# Mutational analysis of an antibody Fv designed against a molybdopterin synthase subunit

The target was the sulfur carrier subunit of molybdopterin synthase from Desulfosporosinus sp. Its binding site combined a largely hydrophobic strand surface, the C-terminal tail and charged flanks.

Target sequence: MIKVKIQLYAWLEKFTPAGEKIFEIELQLDSTVLDLIAKLNLPAEKVTLIIINGTQQKKKAILRDGDEVKLFPLIAGG

Starting Fv: VH: QVQLVQSGAEVKKPGSSVKVSCKASGYLSSDDAINWVRQAPGQGLEWMGWIIIDDGVPYYNPKFKGRVTITADKSTSTAYMELSSLRSEDTAVYYCARSDESGRLDYWGQGTTVTVSS VL: DIVMTQSPDSLAVSLGERATINCRSSQSLLYSDGDNLLEWYQQKPGQPPKLLIYKASNRFSGVPDRFSGSGSGTDFTLTISSLQAEDVAVYYCFHGDWSSMTFGGGTKVEIK

Backbone model:
């Protein structure tokens, strides 16, 4: 299992559990950003900017323990 | 009930830099972003980048990366855009605009005219 | 990047008549949930832009009902059903996300 730190932006904020701005989630080893999106029940086609540890990444990027992930959506998509 | 008030007009020489401010008054959420959009005379709108004031971390349109610096001062709710190595084609009105909770540009500053001439 | 092409570049319309502005995107803006993610902005002379329409057809708060948006996929239309003097402006279509924000080239609307 890996732990990643998540922040959701704009209208994705309504998917933040318990109203926390920043939260952690556990994922299986070798999980991708797309796996994270699915676990959070986010609309995958509308998540368009992914920043991991300050660097823009793709949905296929593999997550590592301790990664800081920021997700941003399409404008006006929510 | 957000208002964006920008700094005044600037006249600059080629090769210099300019820093435009955008002060937000009223309530901003900690996740709200301030965008910078410019408009050359008689031309359309061109997005330059954004910053989330609370984070202080900017995102740049690749076309401007390397010449533009976007910063923020959380304590004054002010965003800044600095454009370096100015050229005559940088003559434009520079707007700041807030992204609302859906990411739409719902509040705009009044614009700051930057004129680059010899 | 998505290219937004507006037509015409300008038009002159008599007061009280219909103005029609077109926007074409290089990629479909229709998403699987049925949303068309296109916006329209109005910029009056000497003023900043103002949001009019979002999701292709929804009027933003305070926008008069003479403004309507339509279209789907790659072809979109802004209609002003009865042009008023205060509607003299440049109109921009827009699409974007947090990594890329694109305005169309604009359509100038004037009184004939």
């Amino acid at each position: 299992m890996i732990k990643v730190k998540i922040q959701l932006y704009a209208w994705l904020e309504k998917f933040t559990p318990a109203g926390e701005k920043i939260f952690e989630i556990e994922l299986q080893l070798d999980s991708t950003v797309l796996d994270l999106i699915a676990k959070l029940n986010l609309p995958a086609e509308k998540v368009t900017l992914i920043i991991i540890n300050g660097t823009q990444q793709k949905k296929k990027a593999i997550l590592r323990d301790g990664d800081e992930v920021k997700l941003f959506p399409l404008i006006a998509g929510g | 009930q957000v208002q964006l008030v920008q700094s005044g007009a600037e006249v600059k020489k080629p090769g210099s830099s300019v820093k435009v401010s955008c002060k937000a008054s009223g309530y901003l959420s900690s996740d709200d972003a301030i965008n910078w959009v410019r408009q050359a005379p008689g031309q359309g709108l061109e997005w330059m980048g954004w910053i989330i004031i609370d984070d202080g971390v900017p995102y740049y349109n690749p076309k401007f990366k390397g010449r533009v610096t976007i910063t923020a001062d959380k304590s004054t709710s002010t965003a800044y855009m600095e454009l370096s190595s100015l050229r005559s084609e940088d003559t434009a009105v520079y707007y700041c605009a807030r992204s609302d909770e859906s990411g739409r540009l719902d509040y705009w500053g009044q614009g700051t005219t930057v004129t680059v001439s010899s | 990047d998505i290219v937004m092409t507006q037509s015409p570049d300008s038009l002159a319309v008599s007061l009280g008549e219909r103005a029609t502005i077109n926007c074409r995107s290089s990629q479909s803006l229709l998403y699987s949930d049925g949303d068309n993610l296109l916006e329209w902005y109005q910029q009056k002379p000497g003023q900043p832009p103002k949001l009019l329409i979002y999701k292709a057809s929804n009027r933003f708060s305070g926008v008069p009902d003479r403004f309507s948006g339509s279209g789907s996929g790659t072809d979109f239309t802004l209609t002003i059903s009865s042009l008023q003097a205060e509607d003299v402006a440049v109109y921009y279509c827009f699409h974007g996300d947090w990594s890329s924000m694109t305005f169309g080239g604009g359509t100038k609307v004037e009184i004939k």

In the starting complex, VH contacted target Y9, L49 and F72 on the strands and formed salt bridges with K21. VL covered the target's tail around L74 and I75 and formed salt bridges with K46. Numbering is sequential along each chain; binder residues are marked VH or VL, and unmarked residues belong to the target. All structures and binding outcomes were computed, not measured.

(1) The first variant combined VH D55S with VL L37F. The aspartate had hydrogen-bonded to Y9, and the leucine had rested against L74 and G77. The predicted verdict was a loss, and the starting Fv remained the working design. The serine made no stable contact, while the phenylalanine reached K46, L74, I75 and A76. Either the lost hydrogen bond or the added bulk could have been responsible.

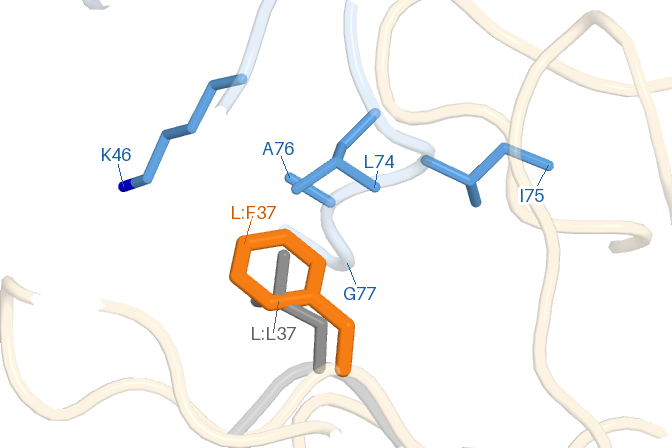
VL L37F is shown with the old side chain in gray, the new one in orange, and target K46 and L74 to G77 in blue. In every panel, a dashed line is a polar contact in that particular model; a bond that most other predictions lack is treated as absent in the text.

(2) VH G103L replaced a CDR-H3 glycine that only grazed I75. Versus the working design, this variant was predicted to be the weaker binder and was not kept. The leucine packed against I75, but backbone hydrogen bonds from VH E101 to W11 and from VH S102 to A76 disappeared. The added hydrophobic contact apparently did not, by itself, repay the rearrangement.

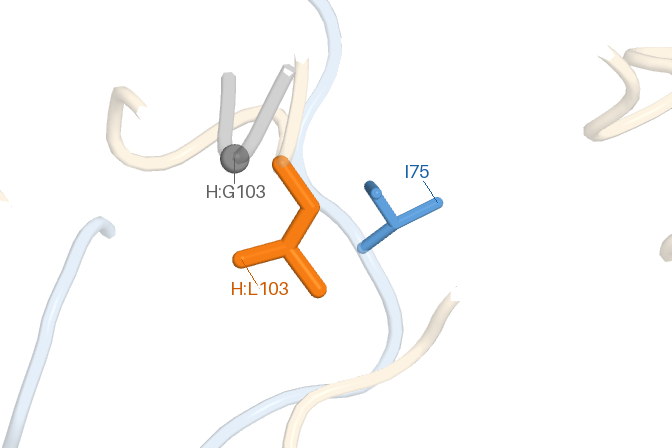
VH G103L is shown beside target I75, with the old binder superimposed on the new pose.

(3) VL D97R reversed the charge of a CDR-L3 residue lying against T48 and L74. The Fv was now expected to bind far less readily, and the mutation was dropped. No reliable pose emerged, so new contacts could not be assigned. A long, positive side chain may fit poorly on this side of the target, near K46.

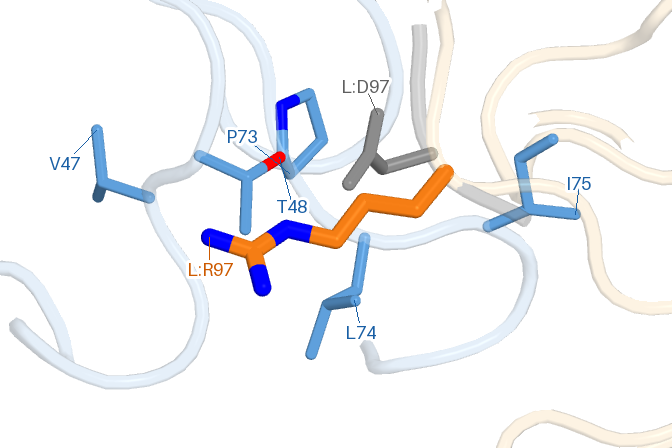
VL D97R is overlaid on the earlier pose, near target T48, L74 and I75.

(4) VL Y31R/F94Q replaced a tyrosine contacting E45, K46 and L74 and a phenylalanine contacting I75. The variant was modelled as a much weaker binder than the working design and was discarded. It could not be placed with confidence. Removing two aromatic rings from the hydrophobic tail was a plausible cause, although their effects were not separated.

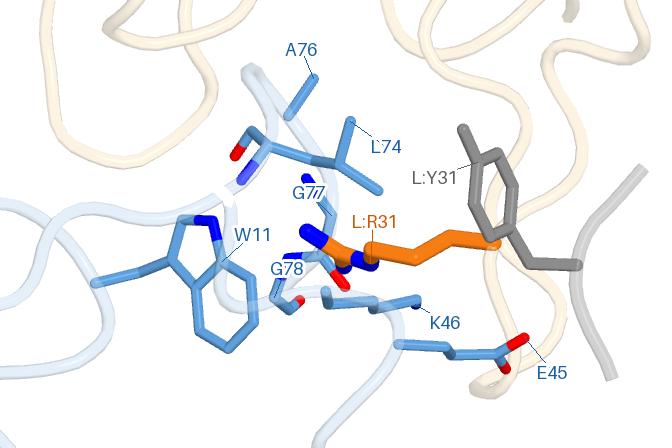
VL Y31R is overlaid on the earlier pose, near target E45, K46 and L74.

(5) VH S102R altered a CDR-H3 serine whose backbone hydrogen-bonded to that of A76. The computed result was a loss, leaving the working design unchanged. The arginine kept the backbone bond but gained no partner for its side chain. The contacts did not explain the decline.

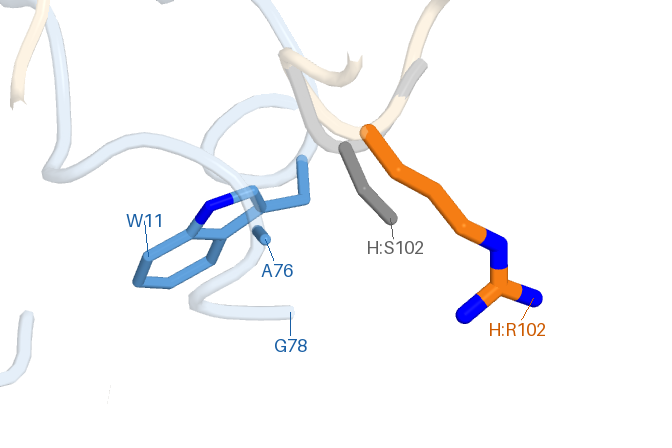
VH S102R is shown with target W11, A76 and G78.

(6) VH P58K/G103L changed a CDR-H2 proline with no stable target contact and the glycine near I75. Relative to the working design, the variant was predicted to bind more strongly, and it became the new working design. The leucine again packed against I75 at the expense of the two backbone bonds, while the lysine only brushed I51. Nearby, VH D55 gained a hydrogen bond to Q7, and VH V57 met Y9 and K70. Only VH P58K distinguished this from variant 2, suggesting that replacing the proline helped CDR-H2 settle onto the strands. Its effect without the leucine was not tested.

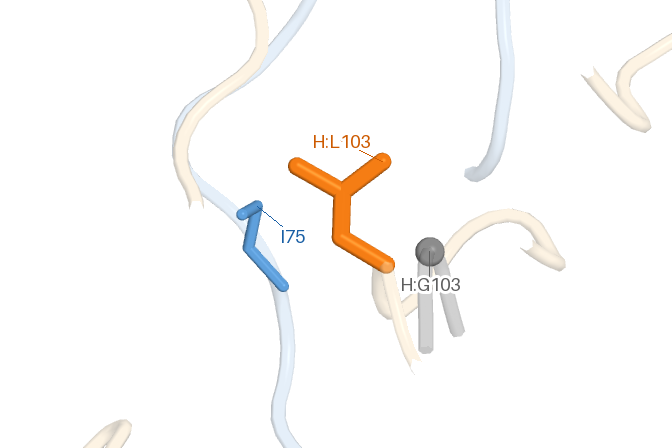
VH G103L is shown next to target I75, with the previous binder laid over the new pose.

(7) VL D35R changed a CDR-L1 aspartate that had initially paired with K46 but now lacked a stable contact. The Fv was expected to bind about as before, and the mutation was not adopted. The arginine lay against A76 and G77 and hydrogen-bonded to the G77 backbone. Contacts with this probably flexible end of the tail may be worth little.

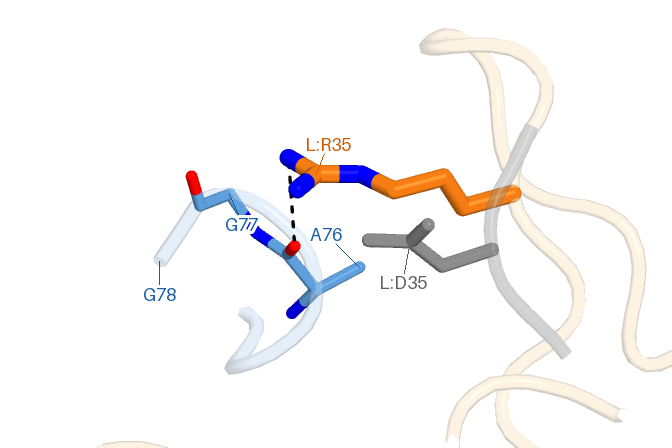
VL D35R is shown with target A76, G77 and G78.

(8) VL D35Q/Y54L changed the same aspartate and a framework tyrosine, neither in steady contact with the target. Predicted binding was essentially no different from that of the working design, which was retained. Neither new residue engaged the target, consistent with both positions being peripheral.

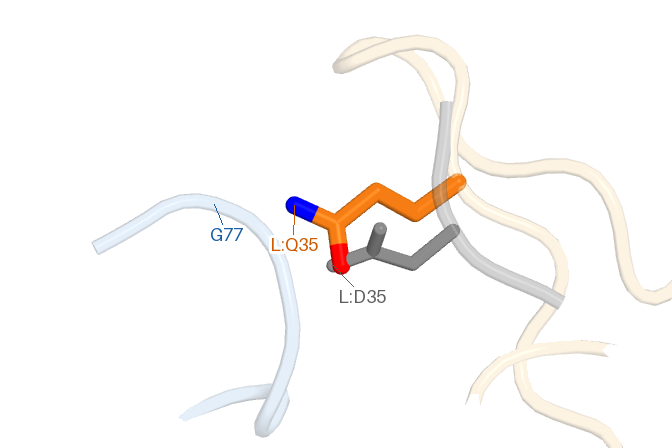
VL D35Q is shown with target G77.

(9) VH D31I/D55L replaced two aspartates. VH D31 had hydrogen-bonded to the A10 backbone and paired with K21, while lying near the like-charged E13; VH D55 had hydrogen-bonded to Q7 and Y9. The predicted verdict was a large loss, and the pair was rejected. No dependable pose was obtained. Aliphatic side chains cannot supply those polar interactions, which probably contributed, but neither mutation could be blamed individually.

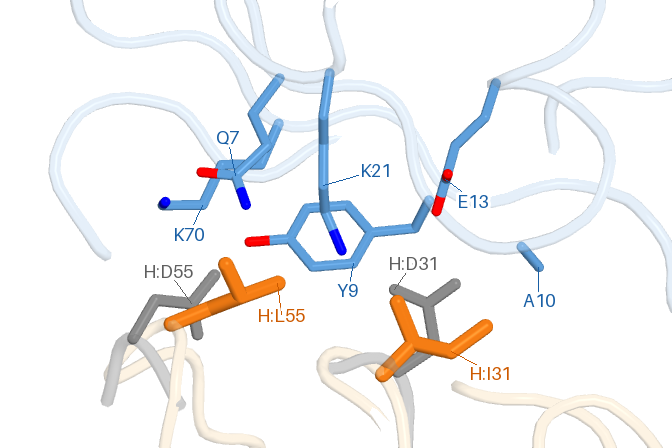
VH D31I/D55L is overlaid on the earlier pose, among target Q7, Y9, A10, E13, K21 and K70.

(10) VL S32D replaced a CDR-L1 serine in marginal contact with K46. Versus the working design, this variant was computed to be the stronger binder and was carried forward. The aspartate formed a salt bridge with K46, while VL Y31 gained contact with A76 and VL W98 with I75. Pairing with the lysine probably helped anchor the loop beside the tail.

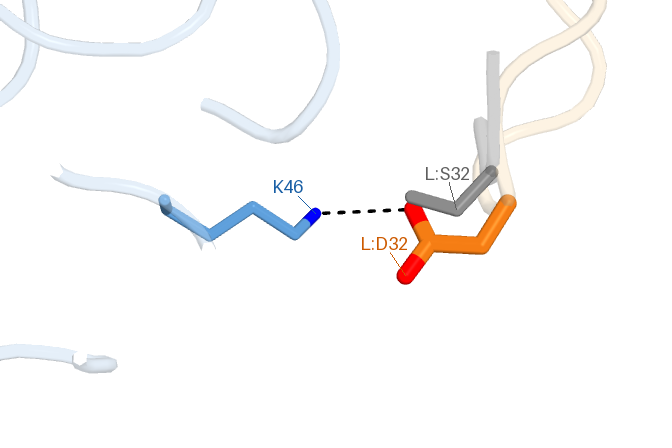
VL S32D is shown with target K46.

(11) VL Y31N replaced the ring lying against L74 and A76. The Fv was now predicted to bind less readily, so the tyrosine stayed. The asparagine hydrogen-bonded to the I75 backbone, and the K46 salt bridge shifted from VL D32 to VL D33. A polar bond appeared to be a poor substitute for aromatic packing here, in keeping with variant 4.

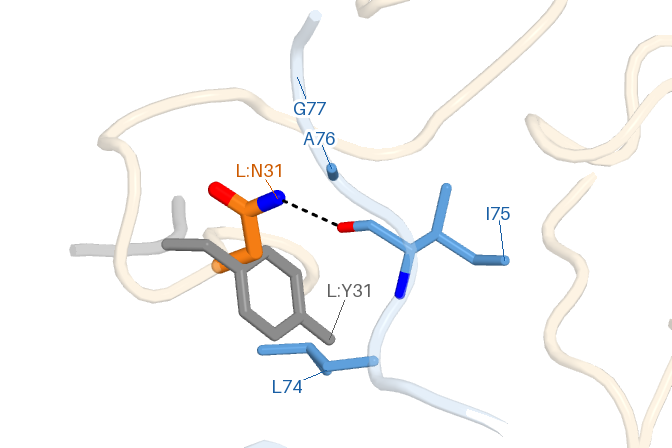
VL Y31N is shown with target L74 to G77.

(12) VH D55E/S102Y changed the aspartate bonded to Q7 and Y9 and a serine that by now only grazed I75. The variant was modelled as a far weaker binder than the working design and was set aside. The glutamate kept both hydrogen bonds, packed against Y9 and paired with K21, while the tyrosine scarcely reached I75. These contacts did not account for the loss. Together with variant 5, the result hinted that bulk at VH 102 is unfavorable, though the glutamate may also have contributed.

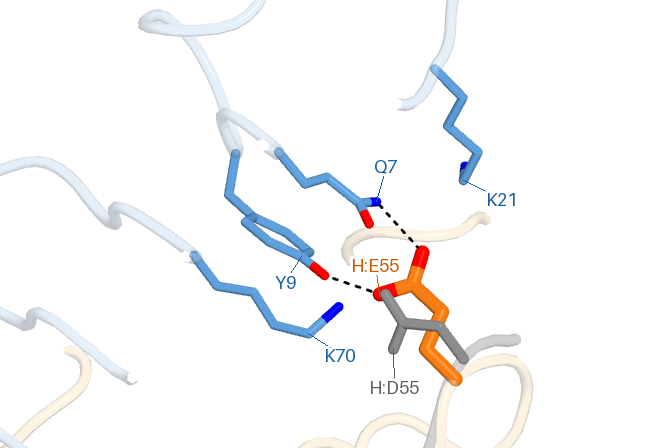
VH D55E is shown with target Q7, Y9, K21 and K70.

(13) VH D31S replaced the CDR-H1 aspartate that bonded to the A10 backbone and lay close to E13. The computed verdict was a gain, and the variant became the working design. The serine preserved the A10 bond, and both it and VH S30 hydrogen-bonded to E13. Exchanging charge repulsion for hydrogen bonding was the likely benefit, even though the acidic VH E101 now lay near E13.

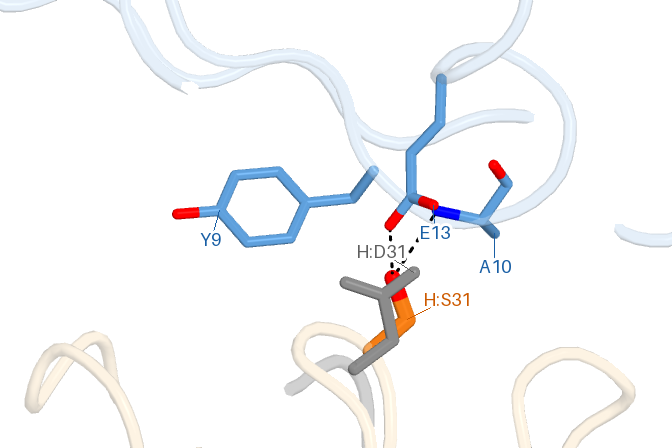
VH D31S is shown with target Y9, A10 and E13.

(14) VL G96T added a side chain to a CDR-L3 glycine at the edge of I75. Against the working design, the variant was predicted to be weaker and was not retained. The threonine made little contact with I75, and VL W98 lost its packing there, although contacts with Y9, T48 and L49 appeared elsewhere. A branched residue may have distorted the loop.

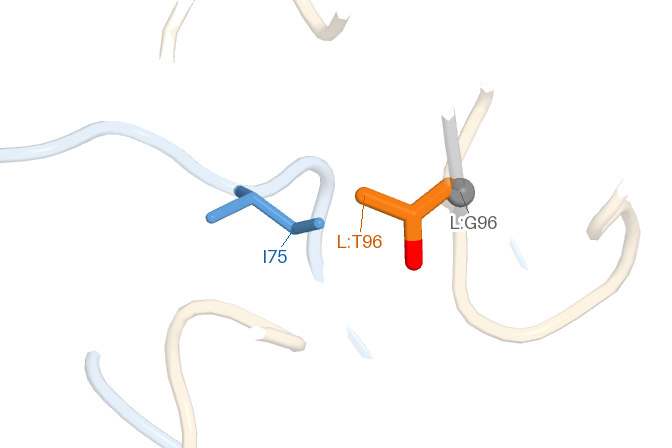
VL G96T is shown with target I75.

(15) VH W50R was combined with VL L37F. The tryptophan had covered L49 and F72, and the leucine I75 and A76. The Fv was expected to bind less readily, and neither mutation was kept. The phenylalanine retained the leucine's contacts, but the arginine hardly reached L49, and the CDR-H1 hydrogen bonds to A10 and E13 were lost. Uncovering the hydrophobic strands was a plausible cause, although VL L37F had also been part of the loss in variant 1.

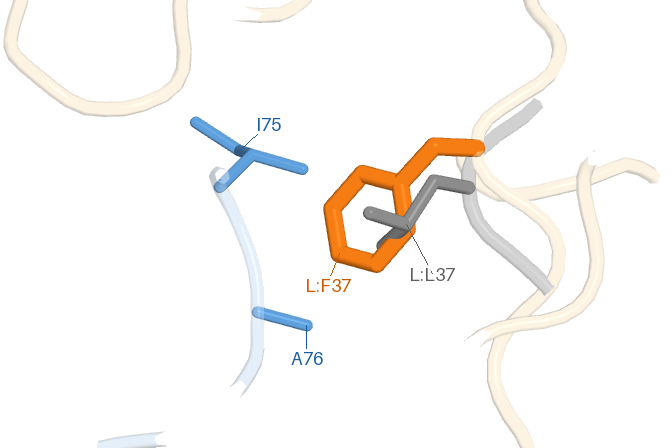
VL L37F is shown with target I75 and A76.

The best design carried VH D31S/P58K/G103L and VL S32D. It was predicted to bind far better than the starting Fv, with a confidently modelled interface.

Final Fv: VH: QVQLVQSGAEVKKPGSSVKVSCKASGYLSSSDAINWVRQAPGQGLEWMGWIIIDDGVKYYNPKFKGRVTITADKSTSTAYMELSSLRSEDTAVYYCARSDESLRLDYWGQGTTVTVSS VL: DIVMTQSPDSLAVSLGERATINCRSSQSLLYDDGDNLLEWYQQKPGQPPKLLIYKASNRFSGVPDRFSGSGSGTDFTLTISSLQAEDVAVYYCFHGDWSSMTFGGGTKVEIK

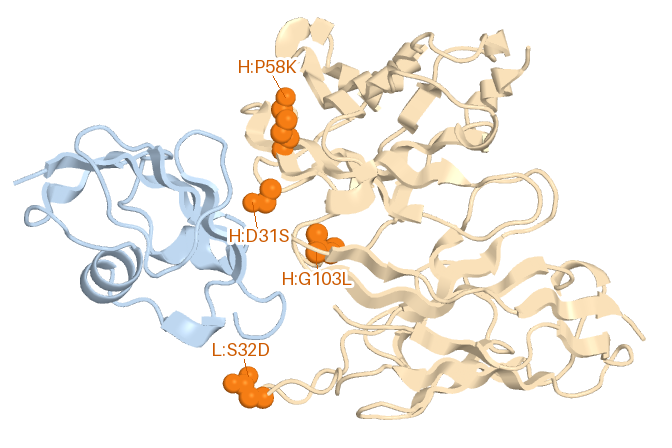
The final complex is shown with the target in pale blue, the binder in pale orange and the mutated side chains as orange spheres.

Overall, the predictions favored aromatic and aliphatic cover over two hydrophobic patches. VH W50, VH I52, VH V57 and VH Y59 covered the strands around Y9, L49 and F72. VL Y31, VL L37 and VH L103 held the tail from L74 to A76, and VL W98 spanned both patches. The leucine at VH 103 was favored only alongside lysine in place of proline at VH 58. At the rim, the preferred design placed an acid at VL 32 opposite K46 and a small, neutral hydrogen-bonding residue at VH 31 opposite E13, while keeping VH D54 against K21 and VH D55 against Y9 and K70. The predictions argued against removing the ring at VL 31, placing arginine at VL 97, or enlarging VL G96 or VH S102. Replacing VH W50 or VH D55 also looked unfavorable, though only in paired mutations. Additional contacts alone did not ensure better predicted binding.